# Fitting a minibinder to SsrA-binding protein

A lone phenylalanine sits among the strands, loops and helices that form this site on SsrA-binding protein from a Chloroflexota bacterium. The designed partner is a helical minibinder of 79 residues. All structures and outcomes here are computed, not measured.

Target: MTFARNRKAYYDYEILDKFEAGIVLNGPEIKSIRNSNLSIAESRVLVNKGEAWLVGCHVAEYKFDSNTEAYDPIRDRKLLLHKKQIEKLSGARTQKGLTIVPLSVYMKRNFIKIEIALARGKKKYDKRASIKEKDSNRSISRVLKSKNK

Starting binder: SEEEYEELDEETLLYLANMAEQLVEVLEEDGPSEEDIKRMAEVFKKAHTKKERQQIIKEIETLADSEDETVKIFIKYLQ

The predicted pose of the binder on its target:
Amino acid sequence: MTFARNRKAYYDYEILDKFEAGIVLNGPEIKSIRNSNLSIAESRVLVNKGEAWLVGCHVAEYKFDSNTEAYDPIRDRKLLLHKKQIEKLSGARTQKGLTIVPLSVYMKRNFIKIEIALARGKKKYDKRASIKEKDSNRSISRVLKSKNK
Amino acid sequence: SEEEYEELDEETLLYLANMAEQLVEVLEEDGPSEEDIKRMAEVFKKAHTKKERQQIIKEIETLADSEDETVKIFIKYLQ
Repeated sequence: MTFARNRKAYYDYEILDKFEAGIVLNGPEIKSIRNSNLSIAESRVLVNKGEAWLVGCHVAEYKFDSNTEAYDPIRDRKLLLHKKQIEKLSGARTQKGLTIVPLSVYMKRNFIKIEIALARGKKKYDKRASIKEKDSNRSISRVLKSKNK
Repeated sequence: SEEEYEELDEETLLYLANMAEQLVEVLEEDGPSEEDIKRMAEVFKKAHTKKERQQIIKEIETLADSEDETVKIFIKYLQ
């Protein structure tokens, strides 16, 4: 079951590689996501110091009668990825014009997963192809879906 | 003892169990440094309530070798 899809990503970007990750979530967020009360279209994945983070993902607060707990619907959320996957993403981040965007959030077996993608903005590639392109299409193209997670 | 207040519902319990499984797999794969373990534990501590953290620890202890030094360090800092 899919809880959110970033349909605009396929329109705005060329998708180069895809990865599946876990997300570190708390109880209220799990409930909101299971009700599809989240938005991923404006979010991005950042990789820093061997860690991957989902930034800018809005998850609506599940309980409005909460009175003392501060809920941050846009908090940064750590992604659980294997070291090999992090290394592939880190290597790709050094290339100009590449970004990492979420594609979908879904249920797999008993927990919530997120599919993320290494992507290139389409508007940045519109006419200068023939000049020279020695690394935009093939440098990271071998990065494949590693095994499960 | 702690379940008579805000017990974690079944959806949350199942998710925390699956998350702990993924976390143990990540922790054991490449033997992270003690500094990396501390940083990951701080992330979990900031993200979860005390009840959620206690449940995560319970699940980790079920899944991992009790003598695993990486797991021991993580639990120490998550508490």

Each trial modifies the baseline, the best design so far.

## Trial 1

Is the effect of p.Thr12Leu/p.Phe44Leu/p.Ala47Asp on affinity positive, negative or null?

Prediction: Strongly negative. In the baseline, binder Thr12 grazes target Gly27, Ile30 and Lys31. On helix 2, Phe44 rests against target Val24, and Ala47's backbone hydrogen-bonds to target Asn26. The variant cannot be placed reliably, leaving the cause unresolved.

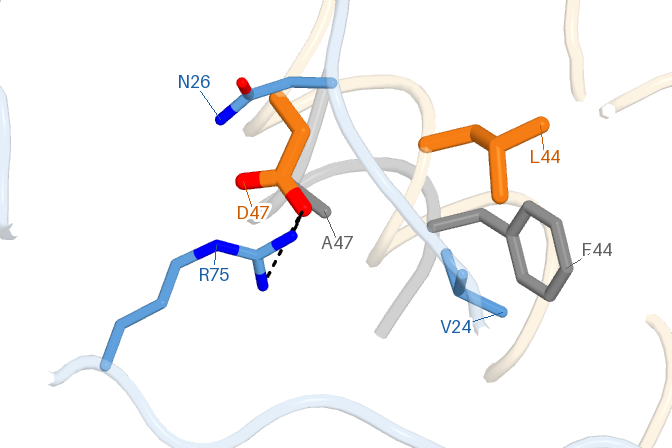
Substitutions p.Ala47Asp/p.Phe44Leu near target Val24, Asn26 and Arg75, with old side chains gray, new ones orange and target residues blue. The close-ups each come from a single predicted structure, whose polar contacts are dashed; the text follows the consensus of the predictions, so the two can differ.

## Trial 2

Could p.Asp9Glu/p.Tyr15Phe/p.Glu29Asp cost the binder some grip?

Prediction: Yes, the grip loosens sharply, with no dependable pose. Originally, binder Asp9 forms a salt bridge with target Lys31, Glu29 hydrogen-bonds to target His82, and Tyr15 bonds to target Ile23's backbone. Phenylalanine lacks tyrosine's hydroxyl, a plausible loss, although both acids also change reach.

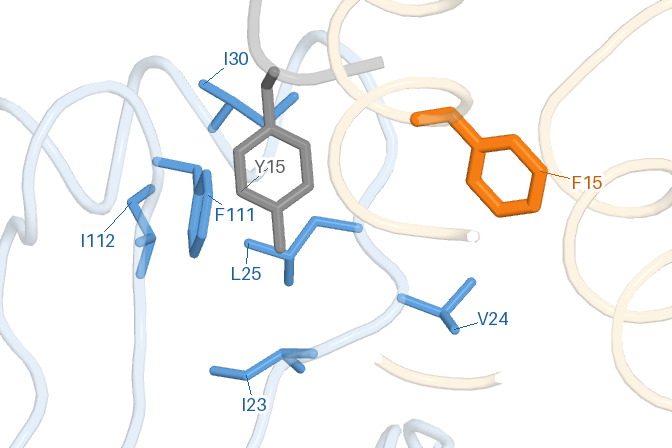
Substitution p.Tyr15Phe, overlaid on the earlier pose, near target Ile23, Leu25 and Ile30.

## Trial 3

Should p.Gln22Met/p.Asp36Glu be avoided?

Prediction: No, it boosts binding greatly and becomes the baseline. On helix 1, Gln22 lay against target Phe111; Met22 also reaches target Gly22 and Leu80, and binder Met19 gains contact with Phe111. Flexible, nonpolar methionine seems suited to this hydrophobic patch. On helix 2, the longer Glu36 forms a salt bridge with target Lys83 where aspartate had no lasting contact, so either substitution may contribute.

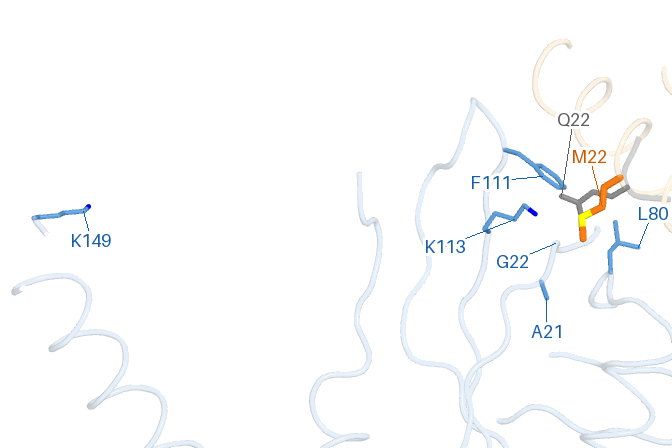
Substitution p.Gln22Met beside target Gly22, Leu80 and Phe111.

## Trial 4

Does p.Met19Trp/p.Pro32Gln reduce binding?

Prediction: Yes, substantially. Binder Trp19 keeps methionine's contact with target Val24 but trades Phe111 for Leu80. Loop position 32 only brushes target Lys83 either way. Binder Ala47 and His48 lose their hold on target Asn26, suggesting that the bulky ring or the loss of proline's rigidity disturbs the fit.

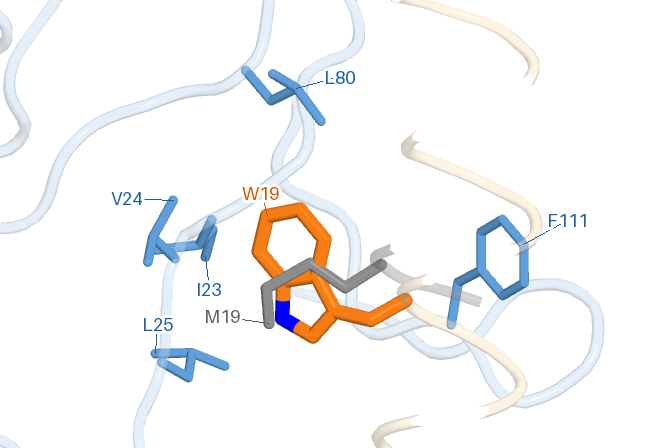
Substitution p.Met19Trp near target Val24, Leu80 and Phe111.

## Trial 5

Is the p.Thr12Asp/p.Met22Gln/p.Phe44Leu version a better binder than the baseline?

Prediction: No, it is much poorer. Binder Asp12 gains a salt bridge with target Lys31, and Gln22 a hydrogen bond to target Lys113. However, positions 22 and 19 both leave target Phe111, and Leu44 lacks phenylalanine's contact with target Leu80. The polar gains apparently cannot repay the lost packing.

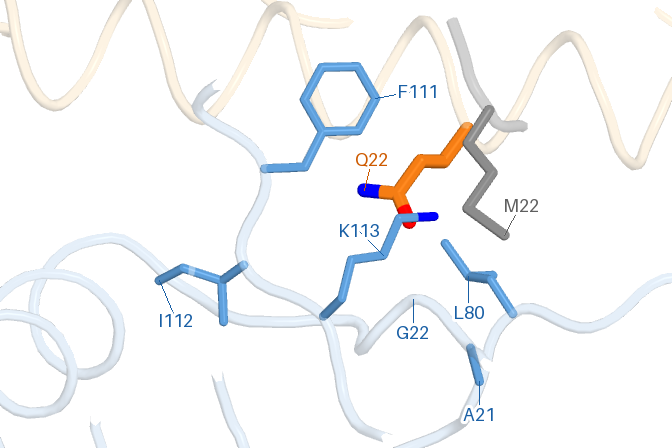
Substitution p.Met22Gln near target Leu80, Phe111 and Lys113.

## Trial 6

Does p.Met22Gln/p.Val26Glu have a positive, negative or null effect on affinity?

Prediction: Markedly negative. Binder Gln22 hydrogen-bonds to target Lys113 and Gly22's backbone, while Glu26 reaches target Leu80 and bonds to the backbone of Leu81, which valine only skimmed. Yet positions 19 and 22 again leave target Phe111, and binder Glu29 and Asp30 lose interactions with target His82. Polar groups may be costly to bury here.

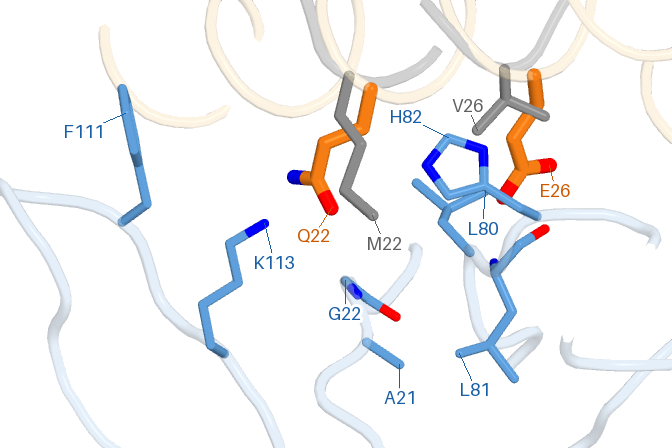
Substitutions p.Met22Gln/p.Val26Glu near target Leu80, Leu81, His82 and Phe111.

## Trial 7

Could p.Leu14Asn/p.Asp30Tyr/p.His48Glu weaken the binder's hold?

Prediction: Yes, severely, and the binder settles differently. Binder Asp30 had hydrogen-bonded to target His82 and Lys83's backbone; Tyr30 merely grazes target Lys84. Glu48 loses histidine's contacts with target Leu25 and Asn26. Position 14 moves from near target Asn110 to Ile30 and Ile112, probably reflecting the shifted pose.

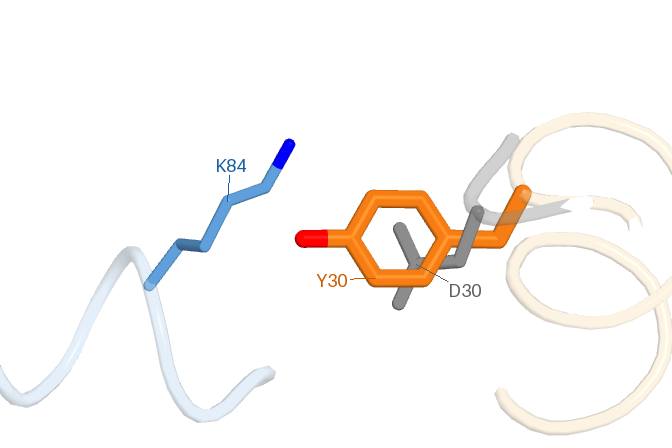
Substitution p.Asp30Tyr near target Lys84, with the old binder overlaid on the new pose.

## Trial 8

Is p.Tyr5Asp/p.Met22Tyr best avoided?

Prediction: Yes, binding drops. Binder loop position 5 makes no lasting contact either way, and Tyr22 meets target Gly22, Leu80 and Phe111 as methionine did. Binder Asn18 gains packing against target Asn110, while Met19 leaves target Val24. The rigid ring may fit less comfortably, but the contacts offer no clear explanation.

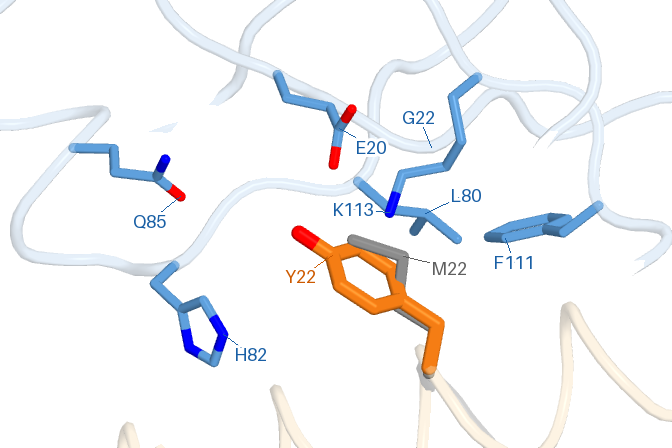
Substitution p.Met22Tyr beside target Gly22, Leu80 and Phe111.

## Trial 9

Does p.Thr12Val/p.Val26Ile/p.Phe44Leu reduce binding?

Prediction: No, it increases it, and all three substitutions enter the baseline. Binder Val12 swaps threonine's hydroxyl for a methyl and nestles against target Gly27 and Lys31, previously just grazed. The longer Ile26 reaches target Leu80, as Met19 now does, while Leu44 retains only target Val24. Binder Tyr15 adds a hydrogen bond to target Leu25's backbone, although Glu29 loses its bond to target His82. Closer nonpolar packing may explain the shared gain.

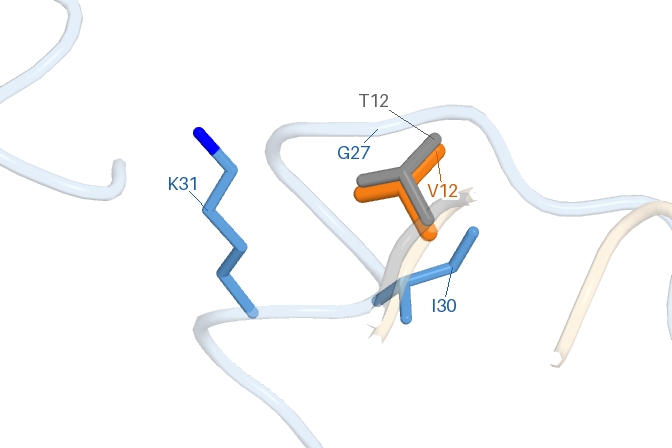
Substitution p.Thr12Val beside target Gly27, Ile30 and Lys31.

## Trial 10

Does the p.Ile26Ser/p.Asp30Asn version bind better than the baseline?

Prediction: No, far worse. Small, polar Ser26 loses isoleucine's contact with target Leu80, and binder Met19 and Leu23 leave that residue too. Neutral Asn30 still touches target Lys83 but lacks aspartate's hydrogen bonds to His82 and Lys83. Either loss could matter.

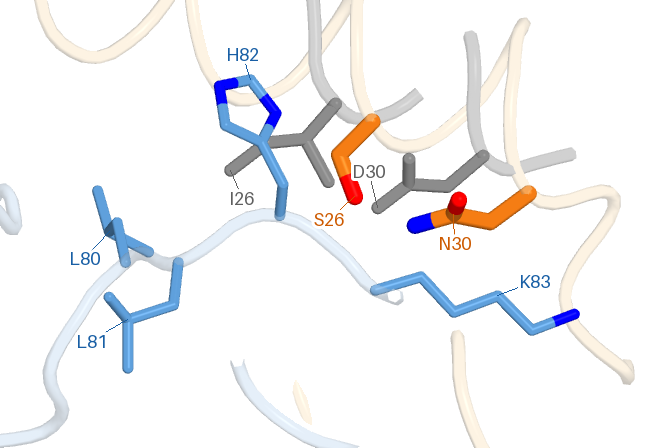
Substitutions p.Asp30Asn/p.Ile26Ser near target Leu80, His82 and Lys83.

## Trial 11

Is the impact of p.Asp9Thr/p.Val12Ser/p.Asn18Thr on affinity positive, negative or null?

Prediction: Heavily negative. Uncharged Thr9 gives up the salt bridge with target Lys31, and Ser12 loses valine's snug contact with target Gly27 and Lys31. Thr18 stays against target Phe111 but lacks asparagine's bond to Asn110's backbone. Some helix 2 contacts also vanish, so the damage appears distributed.

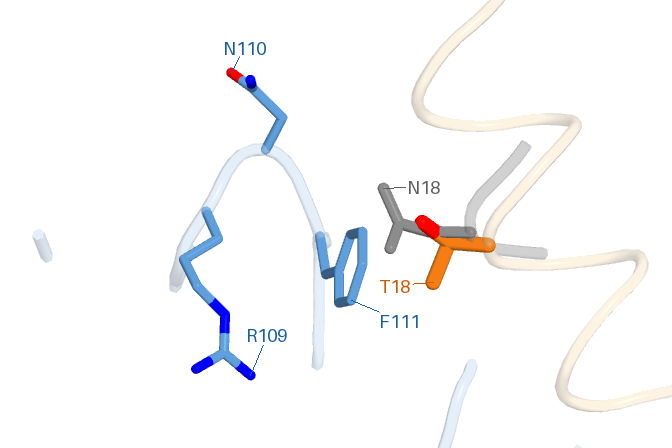
Substitution p.Asn18Thr near target Arg109, Asn110 and Phe111.

## Trial 12

Could p.Asp30Asn/p.Ala47Lys loosen the grip?

Prediction: Yes, drastically, and no credible pose emerges. The binder loses Asp30's negative charge beside target His82 and Lys83, and gains a long, positive side chain where Ala47's backbone met target Asn26. Both could be unwelcome on this lysine-rich surface.

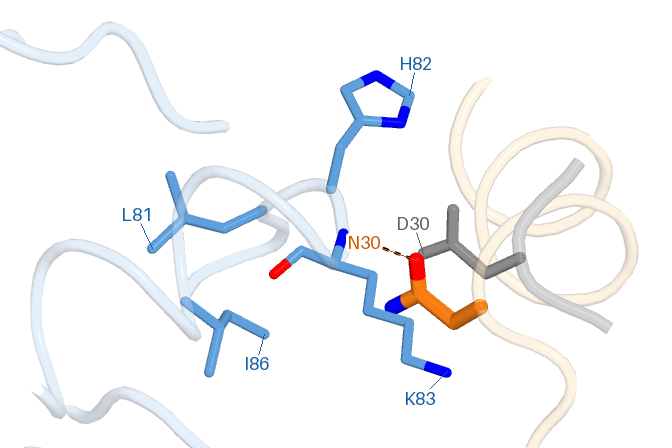
Substitution p.Asp30Asn near target His82 and Lys83.

## Trial 13

Should p.Val12Asp/p.Ile26Val be avoided?

Prediction: Yes, binding falls steeply. Binder Asp12 only skims target Gly27 and Lys31, with no salt bridge this time. The shorter Val26 loses target Leu80, as does binder Met19. This undoes the close packing gained in trial 9, supporting its value without separating the two positions.

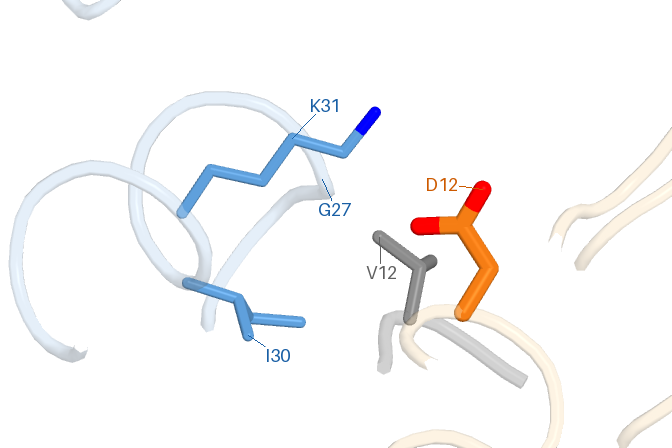
Substitution p.Val12Asp near target Gly27, Ile30 and Lys31.

## Trial 14

Does p.Leu14Val/p.Glu36Arg/p.Leu44Lys weaken binding?

Prediction: Yes, greatly, leaving no trustworthy pose. In the baseline, binder Leu14 touches target Asn110, Glu36 now only brushes target Lys83, and Leu44 rests on target Val24. Arginine could repel the lysine, and Lys44 puts charge at a nonpolar contact, but neither explanation is tested alone.

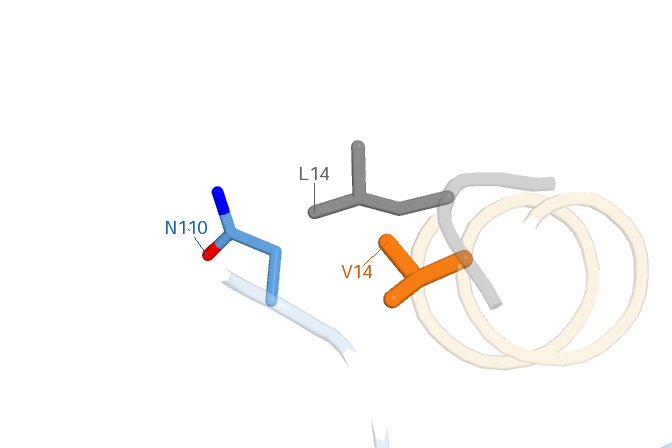
Substitution p.Leu14Val, overlaid on the earlier pose, near target Asn110.

## Trial 15

Is the p.Glu11Arg/p.Ile26Leu/p.Glu52Arg version the better binder?

Prediction: No, it is far poorer, and its placement is uncertain. Binder Glu11 had lain against target Lys31 and Arg34, where arginine could be repelled. Glu52, on helix 3, had touched target Asn26 and bonded to Gly27's backbone. The charge reversals are plausible culprits, though Leu26 also changes the shape facing target Leu80.

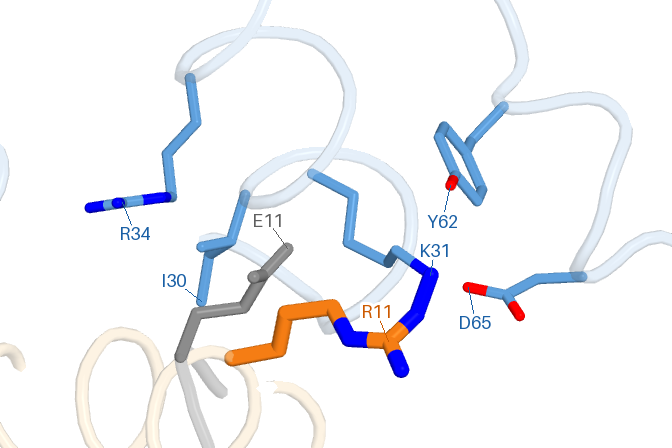
Substitution p.Glu11Arg near target Lys31 and Arg34.

## Trial 16

Is the effect of p.Glu11Asp/p.Leu14Phe on affinity positive, negative or null?

Prediction: Essentially null, so the baseline stays. Binder Asp11 gives up target Lys31 but forms a salt bridge with Arg34, while Phe14 touches target Asn110 more lightly than leucine did. These changes may be minor, or may cancel.

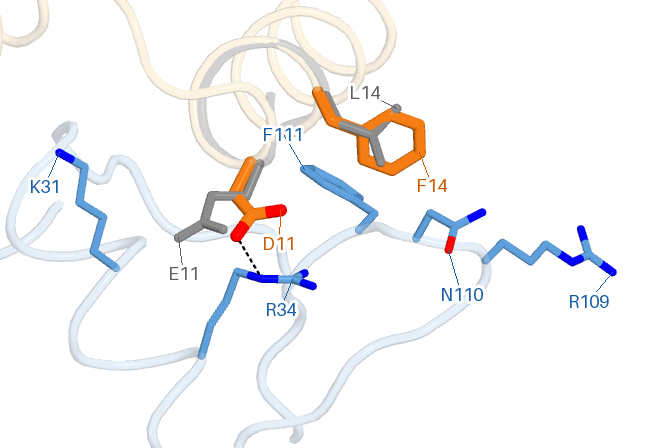
Substitutions p.Glu11Asp/p.Leu14Phe near target Lys31, Arg34 and Asn110.

## Trial 17

Could p.Glu11Gln/p.Leu14Met cost the binder some grip?

Prediction: No, the grip stays about the same, and the baseline is retained. Neutral Gln11 keeps contact with target Arg34 but not Lys31, and Met14 preserves contact with target Asn110. Binder Val12 leaves target Lys31, and Ala47 and His48 lose contacts with target Asn26, at little apparent cost. Position 11 seems not to require a negative charge.

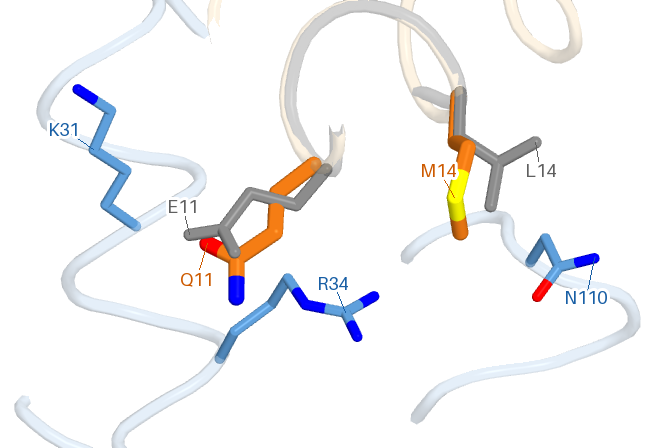
Substitutions p.Glu11Gln/p.Leu14Met near target Lys31, Arg34 and Asn110.

## What does this target want from a binder?

The best design comes from trial 9 and carries p.Thr12Val/p.Gln22Met/p.Val26Ile/p.Asp36Glu/p.Phe44Leu. It is predicted to bind far better than the starting binder, with a confidently modelled interface.

Final binder: SEEEYEELDEEVLLYLANMAEMLVEILEEDGPSEEEIKRMAEVLKKAHTKKERQQIIKEIETLADSEDETVKIFIKYLQ

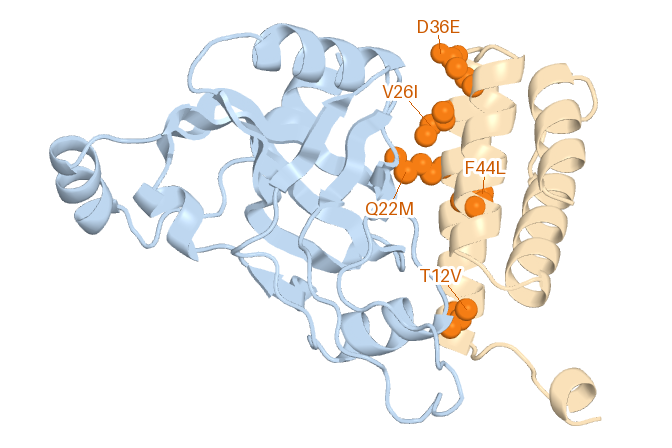
The final complex, with the target pale blue, the binder pale orange and side chains that differ from the start as orange spheres.

The predictions favor a nonpolar centre, with binder Met19, Met22, Leu23, Ile26 and Met40 covering the patch formed by target Leu80 and Phe111. On the flank, they favor compact Val12 against target Gly27 and Lys31, with Leu44 accepted against target Val24.

Around that centre, they favor keeping polar anchors: binder Tyr15, Asn18, His48 and Glu52 bonded to the target's backbone, Asp9 paired with target Lys31, and Asp30 at target His82 and Lys83. Binder Arg39 also pairs with target Glu51, though it is never varied. Positions 11 and 14 tolerate some variety.

The modelled results argue against large rings at binder positions 19 and 22, polar side chains at 12, 22 and 26, charge at 47, and positive residues facing the target's lysines and arginines. Because every trial combines substitutions, each of these preferences remains an inference.